Designing an antibody against a DUF2007 protein

An arginine on a strand of the target, a DUF2007 domain-containing protein from Tautonia, pairs with an aspartate of the starting antibody fragment. Around it, helices and loops mix charged side chains with small hydrophobic ones. Every structure and every change in binding described here is computed rather than measured.

Target: MDNEELTPCYQALSLMEAKFIADQLNAEGIKAISDGQDMQDFLGPWEGNPRVYVRRVDIPRAEKWLAEYEKNRKRHADEDAARGQ

Starting design: VH: EVQLQESGPSLVKPSQTLSLTCSVTGDSITRNEWSWIRKFPGNKLEYMGYIFLNGNTNYHPSLKSRISITRDTSKNQYYLQLNSVTTEDTATYYCASEALGVWGAGTTVTVSS VL: DIVLTQSPATLSVTPGDSVSLSCRASQSIDKYLHWYQQKSHESPRLLIKYASELMSGIPSRFSGSGSGTDFTLSINSVETEDFGMYFCQQDYTLNATFGGGTKLEIK

Structure prediction before any mutation:
């Protein structure tokens, strides 16, 4: 329940996506790190899909940004599918 | 118990680089964020910047051209470098962890010829 | 930068009085507002995190309230050890900022 505790907010498809999202959250003023290079000294060898972490207090702000990110990604995917006809 | 202690010169000449060390005991510096904060004459506090768990840094925009915060995990120390100082950089410098709510005792640095 | 405006600049009181210190942010900072006390020749001491969370070891006569832009630190029945400077700080953005401070002094 510690507001400062790093908490997963997103499970990415790749290390590149995880880093991109962490960078975007930081640009929004939300301290964020990702699995891989960001967590190299803290975590052991990377396993599974990489995650993005924020402070627990920041989860609501992060989830709001992530909802918009997912919405825009889905819209672009739908537009691409319509064109692929 | 986490403790922080600043060390470095108390007098620096204009145009030189101010270099300070923060020694941390009671926790590893890779497990928290660590900041530098200064207090000017007249009791104004300025947040200078921090180094995060992964080594990434963030600096106050007014300082970004002159400031560097680094760390040495083997010594459990982190550092402030402030280039091209002027008399306006005269202040008490603190190292701190906001997450833990702990500050060093502070070190007063005077910039004077 | 987010500007934090503290008022009053100086508050003169007698021990036993109850007081409120104000911090107003130039934009919403949600609950990302922290209160520090600094006495002469001491480093700042964190009193309250996230507007209202009293830190361990801080007397219960201290309390905080507010969210968004308007925040208050309250001291119920001021004691002689409470005199000194009080600062608010925000970390809603990466560039944390401090208020200008309120000096609490004996009348």
């Amino acid at each position: 329940m510690d507001n400062e505790e790093l908490t997963p907010c997103y499970q990415a498809l790749s290390l590149m996506e995880a880093k991109f999202i962490a960078d975007q959250l930081n640009a929004e003023g939300i301290k964020a790190i990702s699995d891989g290079q960001d967590m190299q000294d803290f975590l052991g060898p990377w396993e599974g899909n990489p995650r993005v972490y924020v402070r627990r207090v920041d989860i609501p702000r992060a989830e709001k940004w992530l909802a918009e990110y997912e919405k825009n990604r889905k819209r672009h995917a739908d537009e691409d599918a319509a064109r692929g006809q | 118990e986490v403790q922080l202690q600043e060390s470095g010169p108390s007098l620096v000449k204009p145009s030189q680089t101010l270099s300070l060390t923060c020694s941390v005991t009671g926790d590893s510096i890779t497990r928290n964020e660590w900041s530098w904060i200064r207090k000017f004459p007249g009791n104004k506090l300025e947040y200078m910047g921090y180094i995060f768990l992964n080594g990434n840094t963030n600096y106050h925009p007014s300082l970004k051209s002159r400031i560097s915060i680094t760390r040495d995990t083997s010594k459990n120390q982190y550092y402030l470098q402030l280039n091209s100082v002027t008399t306006e950089d005269t202040a008490t410098y603190y190292c701190a962890s906001e997450a833990l709510g702990v500050w060093g005792a502070g070190t007063t640095v005077t910039v004077s010829s | 930068d987010i500007v934090l405006t503290q008022s009053p600049a100086t508050l003169s009181v007698t021990p036993g009085d109850s007081v409120s210190l104000s911090c107003r942010a130039s934009q919403s900072i949600d609950k990302y507002l922290h209160w520090y006390q600094q006495k002469s020749h001491e480093s700042p001491r964190l009193l309250i995190k996230y507007a209202s969370e009293l830190m361990s070891g801080i007397p219960s006569r201290f309390s905080g309230s507010g969210s968004g832009t308007d925040f208050t630190l309250s001291i119920n029945s001021v004691e002689t050890e409470d005199f000194g400077m009080y600062f608010c700080q925000q970390d809603y953005t990466l560039n944390a900022t401090f208020g200008g401070g309120t000096k609490l002094e004996i009348k």

Numbering runs sequentially along each chain. Antibody residues are marked heavy-chain or light-chain, and the residues they contact are the target's.

Trial 1 makes heavy-chain R31W, at a position with no steady contact, and light-chain Y32W and Y50R. Light-chain Y32 hydrogen-bonds to target D58 and the V57 backbone, and light-chain Y50 to target E4. If built, would this variant be expected to beat the starting design?

Result: Probably not; it is predicted to fall far short. No reliable binding pose emerges, perhaps because neither light-chain replacement reproduces tyrosine's hydrogen-bonding geometry.

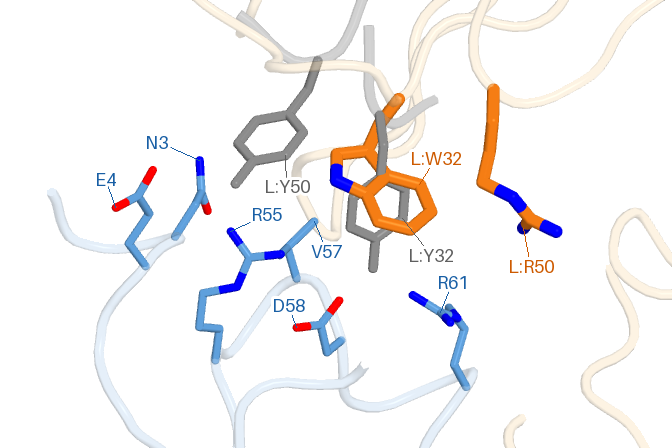
Light-chain Y32W and Y50R near target E4, V57 and D58, with old side chains gray, new ones orange and target residues blue. In every panel, a dashed line is a polar contact in that particular model; some don't hold up in repeat predictions, and the text doesn't count them.

Trial 2 makes light-chain K31N, Y92R and L94I. The lysine grazes target N3 and V57, the tyrosine lies against R61, and the leucine rests on G29 and K31. Keep, cut, or indifferent?

Result: Cut; predicted binding worsens greatly, and the antibody's placement becomes uncertain. An arginine beside target R61 may be repelled by its like charge.

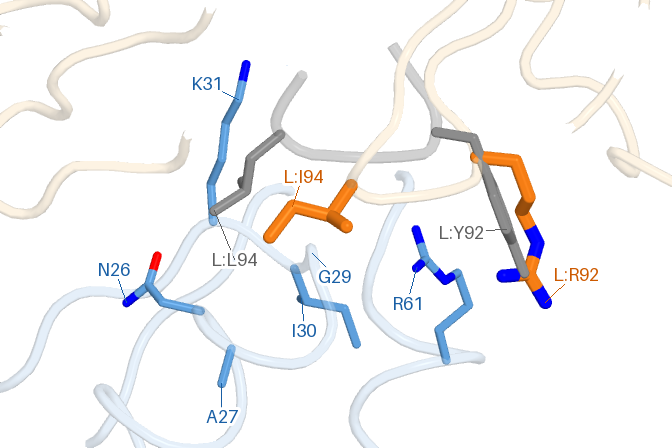
Light-chain L94I and Y92R near target G29, K31 and R61.

Trial 3 combines heavy-chain Y50H with light-chain D91A and L94V. The tyrosine and leucine touch target K31, while the aspartate forms the salt bridge to R55. Which way does predicted affinity move?

Result: Sharply downward, with no dependable pose. Alanine cannot pair with target R55, and the other two edits may leave K31 less covered.

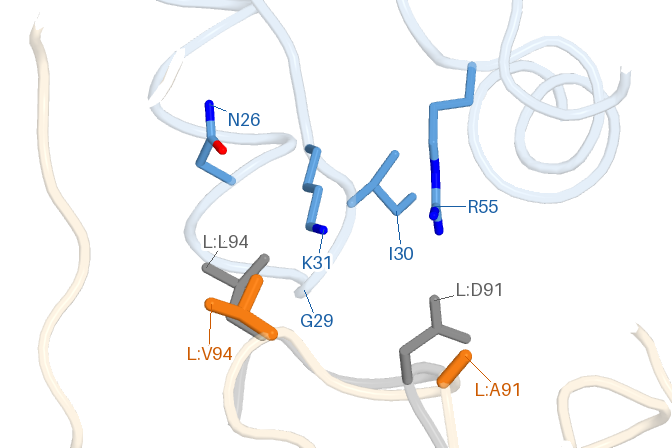
Light-chain L94V and D91A, overlaid on the earlier pose, near target K31 and R55.

Trial 4 makes heavy-chain F52Y and light-chain Y32M and L94D. The phenylalanine contacts target K31 and I33, the tyrosine V57, D58 and R61, and the leucine G29 and K31. Should this variant be a priority to make?

Result: No; predicted binding falls steeply, and the complex is uncertain. Losing tyrosine's hydroxyl and putting a charge in leucine's place could both be costly.

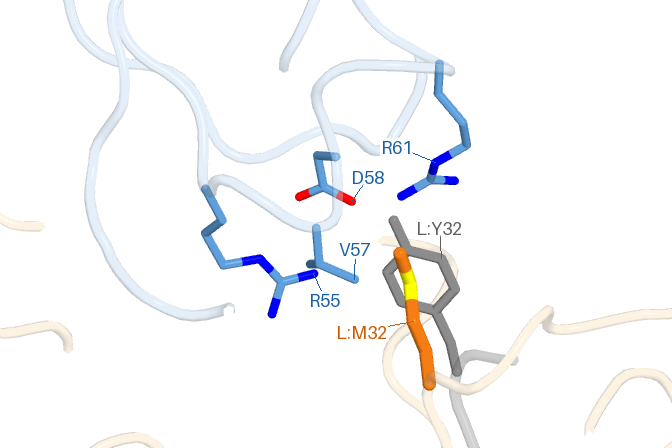
Light-chain Y32M near target V57, D58 and R61.

Trial 5 makes heavy-chain F52S and light-chain Y92Q and L94S, replacing side chains that together cover target G29, K31, I33 and R61. Is this predicted to be a weaker binder?

Result: Yes, a much weaker one in the prediction, with no settled pose. Three smaller, polar side chains probably give up too much packing.

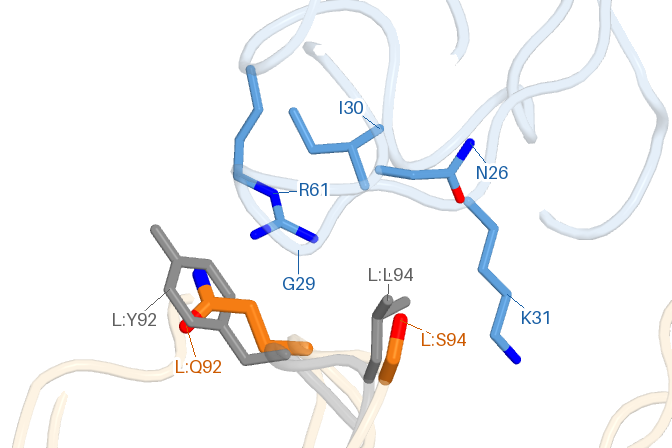
Light-chain L94S and Y92Q, overlaid on the earlier pose, near target G29, K31 and R61.

Trial 6 joins heavy-chain N54T to light-chain Y32F and Y50V. The asparagine touches target I33, and the tyrosines hydrogen-bond to V57, D58 and E4. Would this variant be expected to outdo the best design so far?

Result: Probably not; its computed binding is far poorer, and its pose unreliable. Phenylalanine keeps a ring, but both hydroxyls are gone, which may explain the loss.

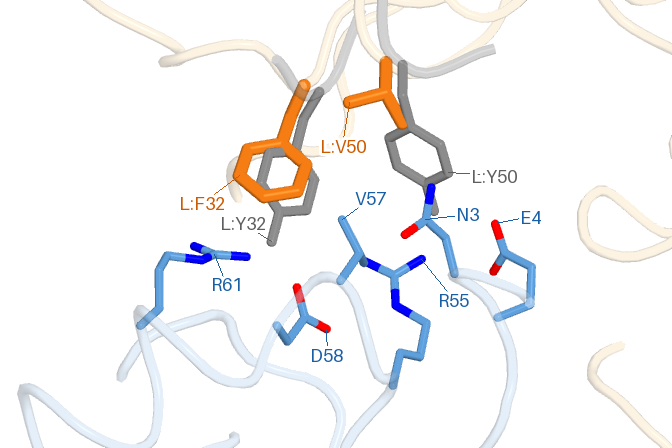
Light-chain Y32F and Y50V, overlaid on the earlier pose, near target E4, V57 and D58.

Trial 7 makes heavy-chain N54D and light-chain D30S and T93S. The asparagine sits against target I33, the aspartate has no steady partner, and the threonine brushes G29. Is the call keep, cut, or indifferent?

Result: Indifferent; predicted binding is about flat, so the starting design stays. Heavy-chain D54 still meets target I33, and light-chain S93 loses only a marginal contact, suggesting that little depends on these differences.

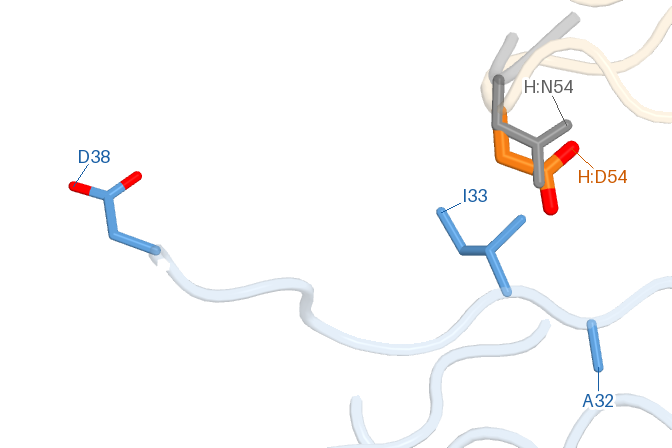
Heavy-chain N54D near target A32, I33 and D38.

Trial 8 makes heavy-chain Y50F, F52Y and A99T. Both rings touch target K31, the second also touches I33, and the alanine meets E4. Where does predicted affinity go?

Result: Upward, and all three edits are carried forward into the best design so far. The new residues keep the same partners, so their contacts do not explain the gain or single out an edit.

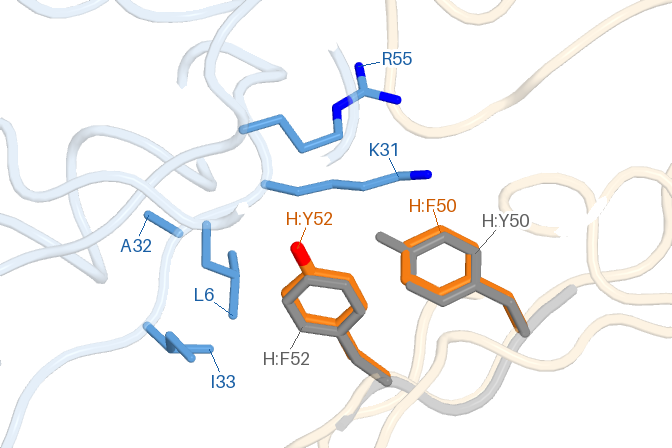
Heavy-chain F52Y and Y50F near target K31 and I33.

Trial 9 makes light-chain Y32Q, K49V and Y50F. The first tyrosine bonds to target V57 and D58, the lysine forms a salt bridge with E4, and the second tyrosine now hydrogen-bonds to both E4 and R55. Does this variant deserve priority?

Result: No; modelled binding drops heavily, leaving no trustworthy pose. Taking both a countercharge and a hydrogen bond from target E4 is one likely cause.

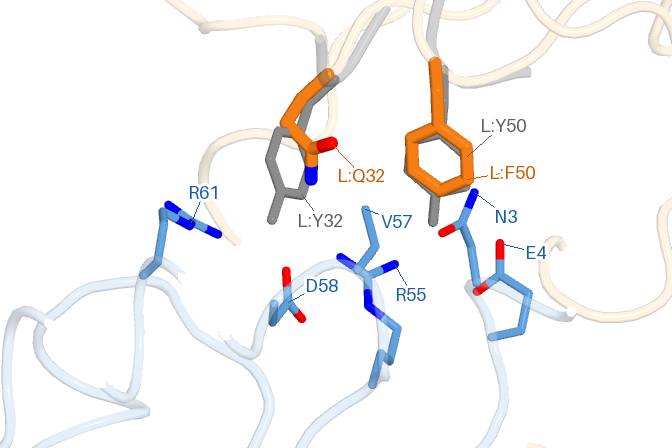
Light-chain Y50F and Y32Q, overlaid on the earlier pose, near target E4, R55 and D58.

Trial 10 makes heavy-chain T99S and light-chain Y92W and T93D. The old residues respectively touch target E4, lie against R61 and graze G29. Does this weaken predicted binding?

Result: Yes, it is predicted to be weaker. The contacts persist, including the backbone hydrogen bond from light-chain position 92 to target R61, so they offer no clear explanation.

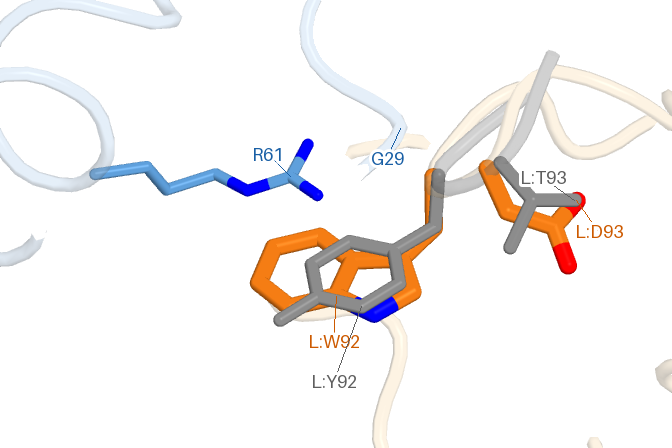
Light-chain Y92W and T93D near target G29 and R61.

Trial 11 combines heavy-chain Y52R and L53M with light-chain Y32H. The heavy-chain tyrosine contacts target K31 and I33, the leucine F42, and the light-chain tyrosine V57, D58 and R61. Would you expect this to beat the best design so far?

Result: Probably not; it is predicted to trail badly, without a convincing pose. Histidine may be too short for tyrosine's hydrogen bonds, and arginine may be unwelcome beside target K31.

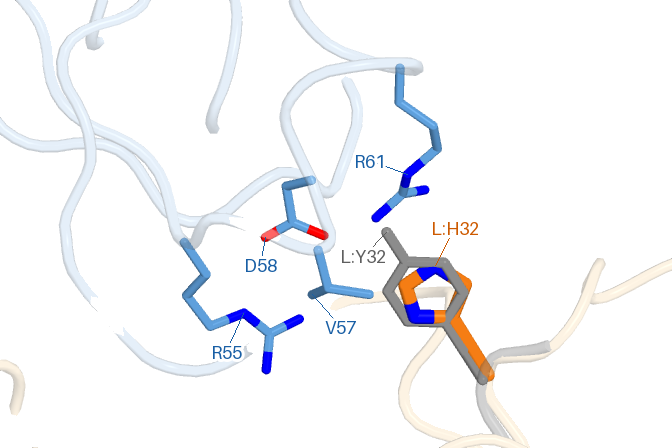
Light-chain Y32H, overlaid on the earlier pose, near target V57, D58 and R61.

Trial 12 makes heavy-chain T99I and light-chain Y92F and L94K. The threonine meets target E4, the tyrosine R61, and the leucine G29 and K31. Keep these edits, cut them, or neither?

Result: Cut; computed binding is much worse, and the placement doubtful. The new lysine could repel target K31, though the other edits may contribute.

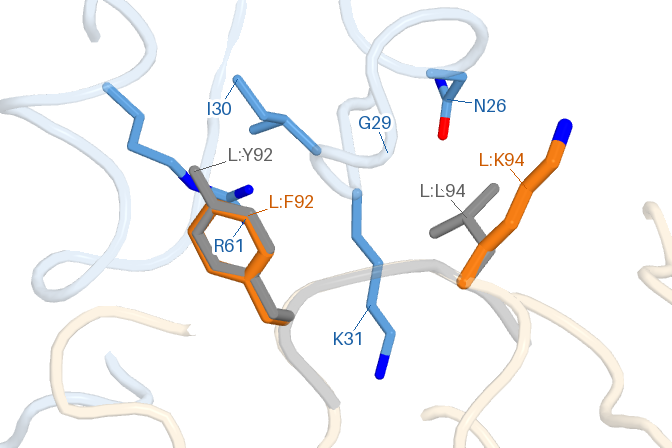
Light-chain L94K and Y92F, overlaid on the earlier pose, near target G29, K31 and R61.

Trial 13 makes heavy-chain Y52D, L53Q and N56R. The tyrosine rests on target K31 and I33, the leucine on F42, and the asparagine has no steady contact. In which direction does predicted affinity move?

Result: Upward, and all three edits are carried forward. Heavy-chain R56 reaches target N26 and forms a salt bridge with D23, while heavy-chain D52 and Q53 both touch I33. Elsewhere, heavy-chain N54 gains a hydrogen bond to the target S34 backbone, the light-chain D91 backbone gains one to R55, and light-chain K31 settles against V57. The new charge pair plausibly helps, but it is not tested alone.

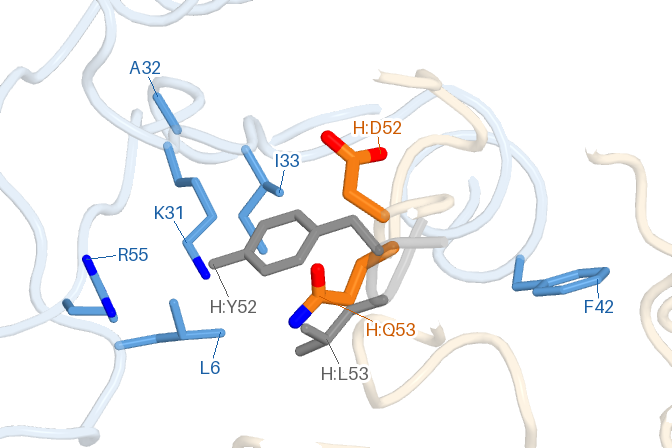
Heavy-chain Y52D and L53Q near target K31, I33 and F42.

Trial 14 makes heavy-chain D52E and R56K with light-chain Y50S. The aspartate touches target I33, the arginine pairs with D23, and the tyrosine bonds to E4 and R55. Should this one be prioritized?

Result: No; predicted binding falls a long way, and no firm pose remains. The heavy-chain edits keep their charges but alter reach, while serine probably cannot span the space that tyrosine fills.

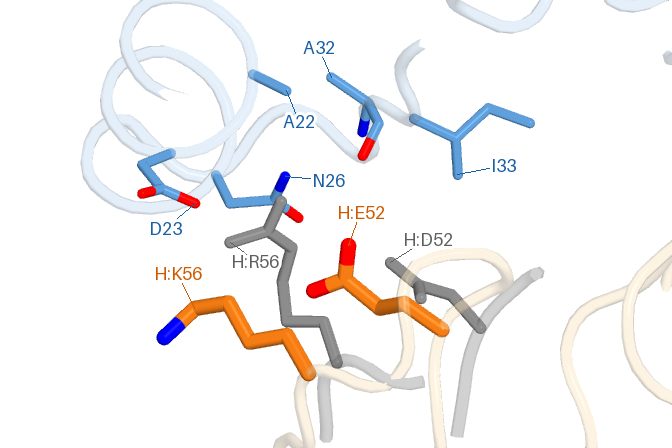
Heavy-chain R56K and D52E, overlaid on the earlier pose, near target D23, N26 and I33.

Trial 15 makes heavy-chain R56V and light-chain Y50N and D91E. The arginine pairs with target D23, the tyrosine bonds to E4 and R55, and the aspartate also holds R55. Is a weaker binder expected?

Result: Yes, the prediction is far weaker, with an uncertain pose. Valine cannot form a salt bridge, and the shorter asparagine and longer glutamate may upset the bonds around target R55.

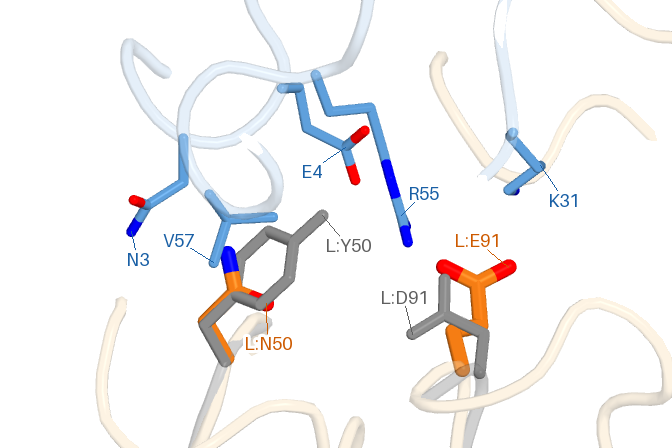
Light-chain Y50N and D91E, overlaid on the earlier pose, near target E4 and R55.

The best design overall comes from trial 13 and carries heavy-chain Y50F, F52D, L53Q, N56R and A99T relative to the start. It is predicted to bind far better than the starting design, with a confidently modelled interface.

Final design: VH: EVQLQESGPSLVKPSQTLSLTCSVTGDSITRNEWSWIRKFPGNKLEYMGFIDQNGRTNYHPSLKSRISITRDTSKNQYYLQLNSVTTEDTATYYCASETLGVWGAGTTVTVSS VL: DIVLTQSPATLSVTPGDSVSLSCRASQSIDKYLHWYQQKSHESPRLLIKYASELMSGIPSRFSGSGSGTDFTLSINSVETEDFGMYFCQQDYTLNATFGGGTKLEIK

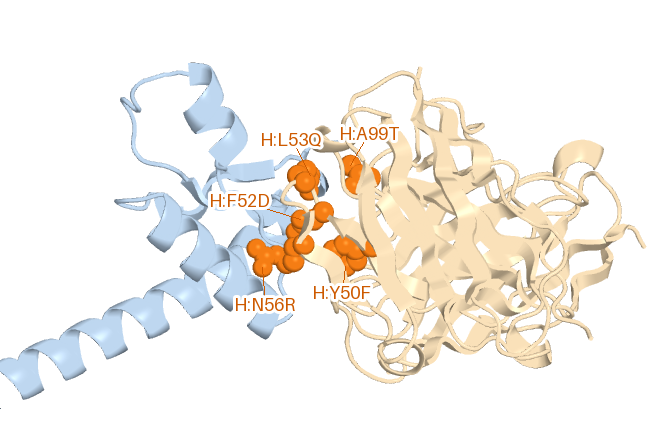
The final complex, with the target pale blue, the binder pale orange and side chains that differ from the start as orange spheres.

What does this target want from a binder? The predictions favor tyrosines at light-chain 32 and 50, whose rings cover target V57 while they hydrogen-bond to nearby charged residues, and leucine at light-chain 94 against target G29 and K31. Every large predicted loss changes at least one of these three, though always alongside other edits. Tyrosine also remains the best-supported choice at light-chain 92, beside target R61.

The favored design matches charges too: light-chain D91 with target R55, light-chain K49 with target E4, heavy-chain E33 with target K31, and heavy-chain R56 with target D23. Room for change appears mainly in the heavy chain, where phenylalanine at 50, polar side chains at 52 to 54 and threonine at 99 accompany the best predicted binding. The predictions argue against stripping the light-chain hydroxyls, breaking salt bridges, placing positive charges beside target K31 or R61, and assuming that a similar side chain is a safe substitute.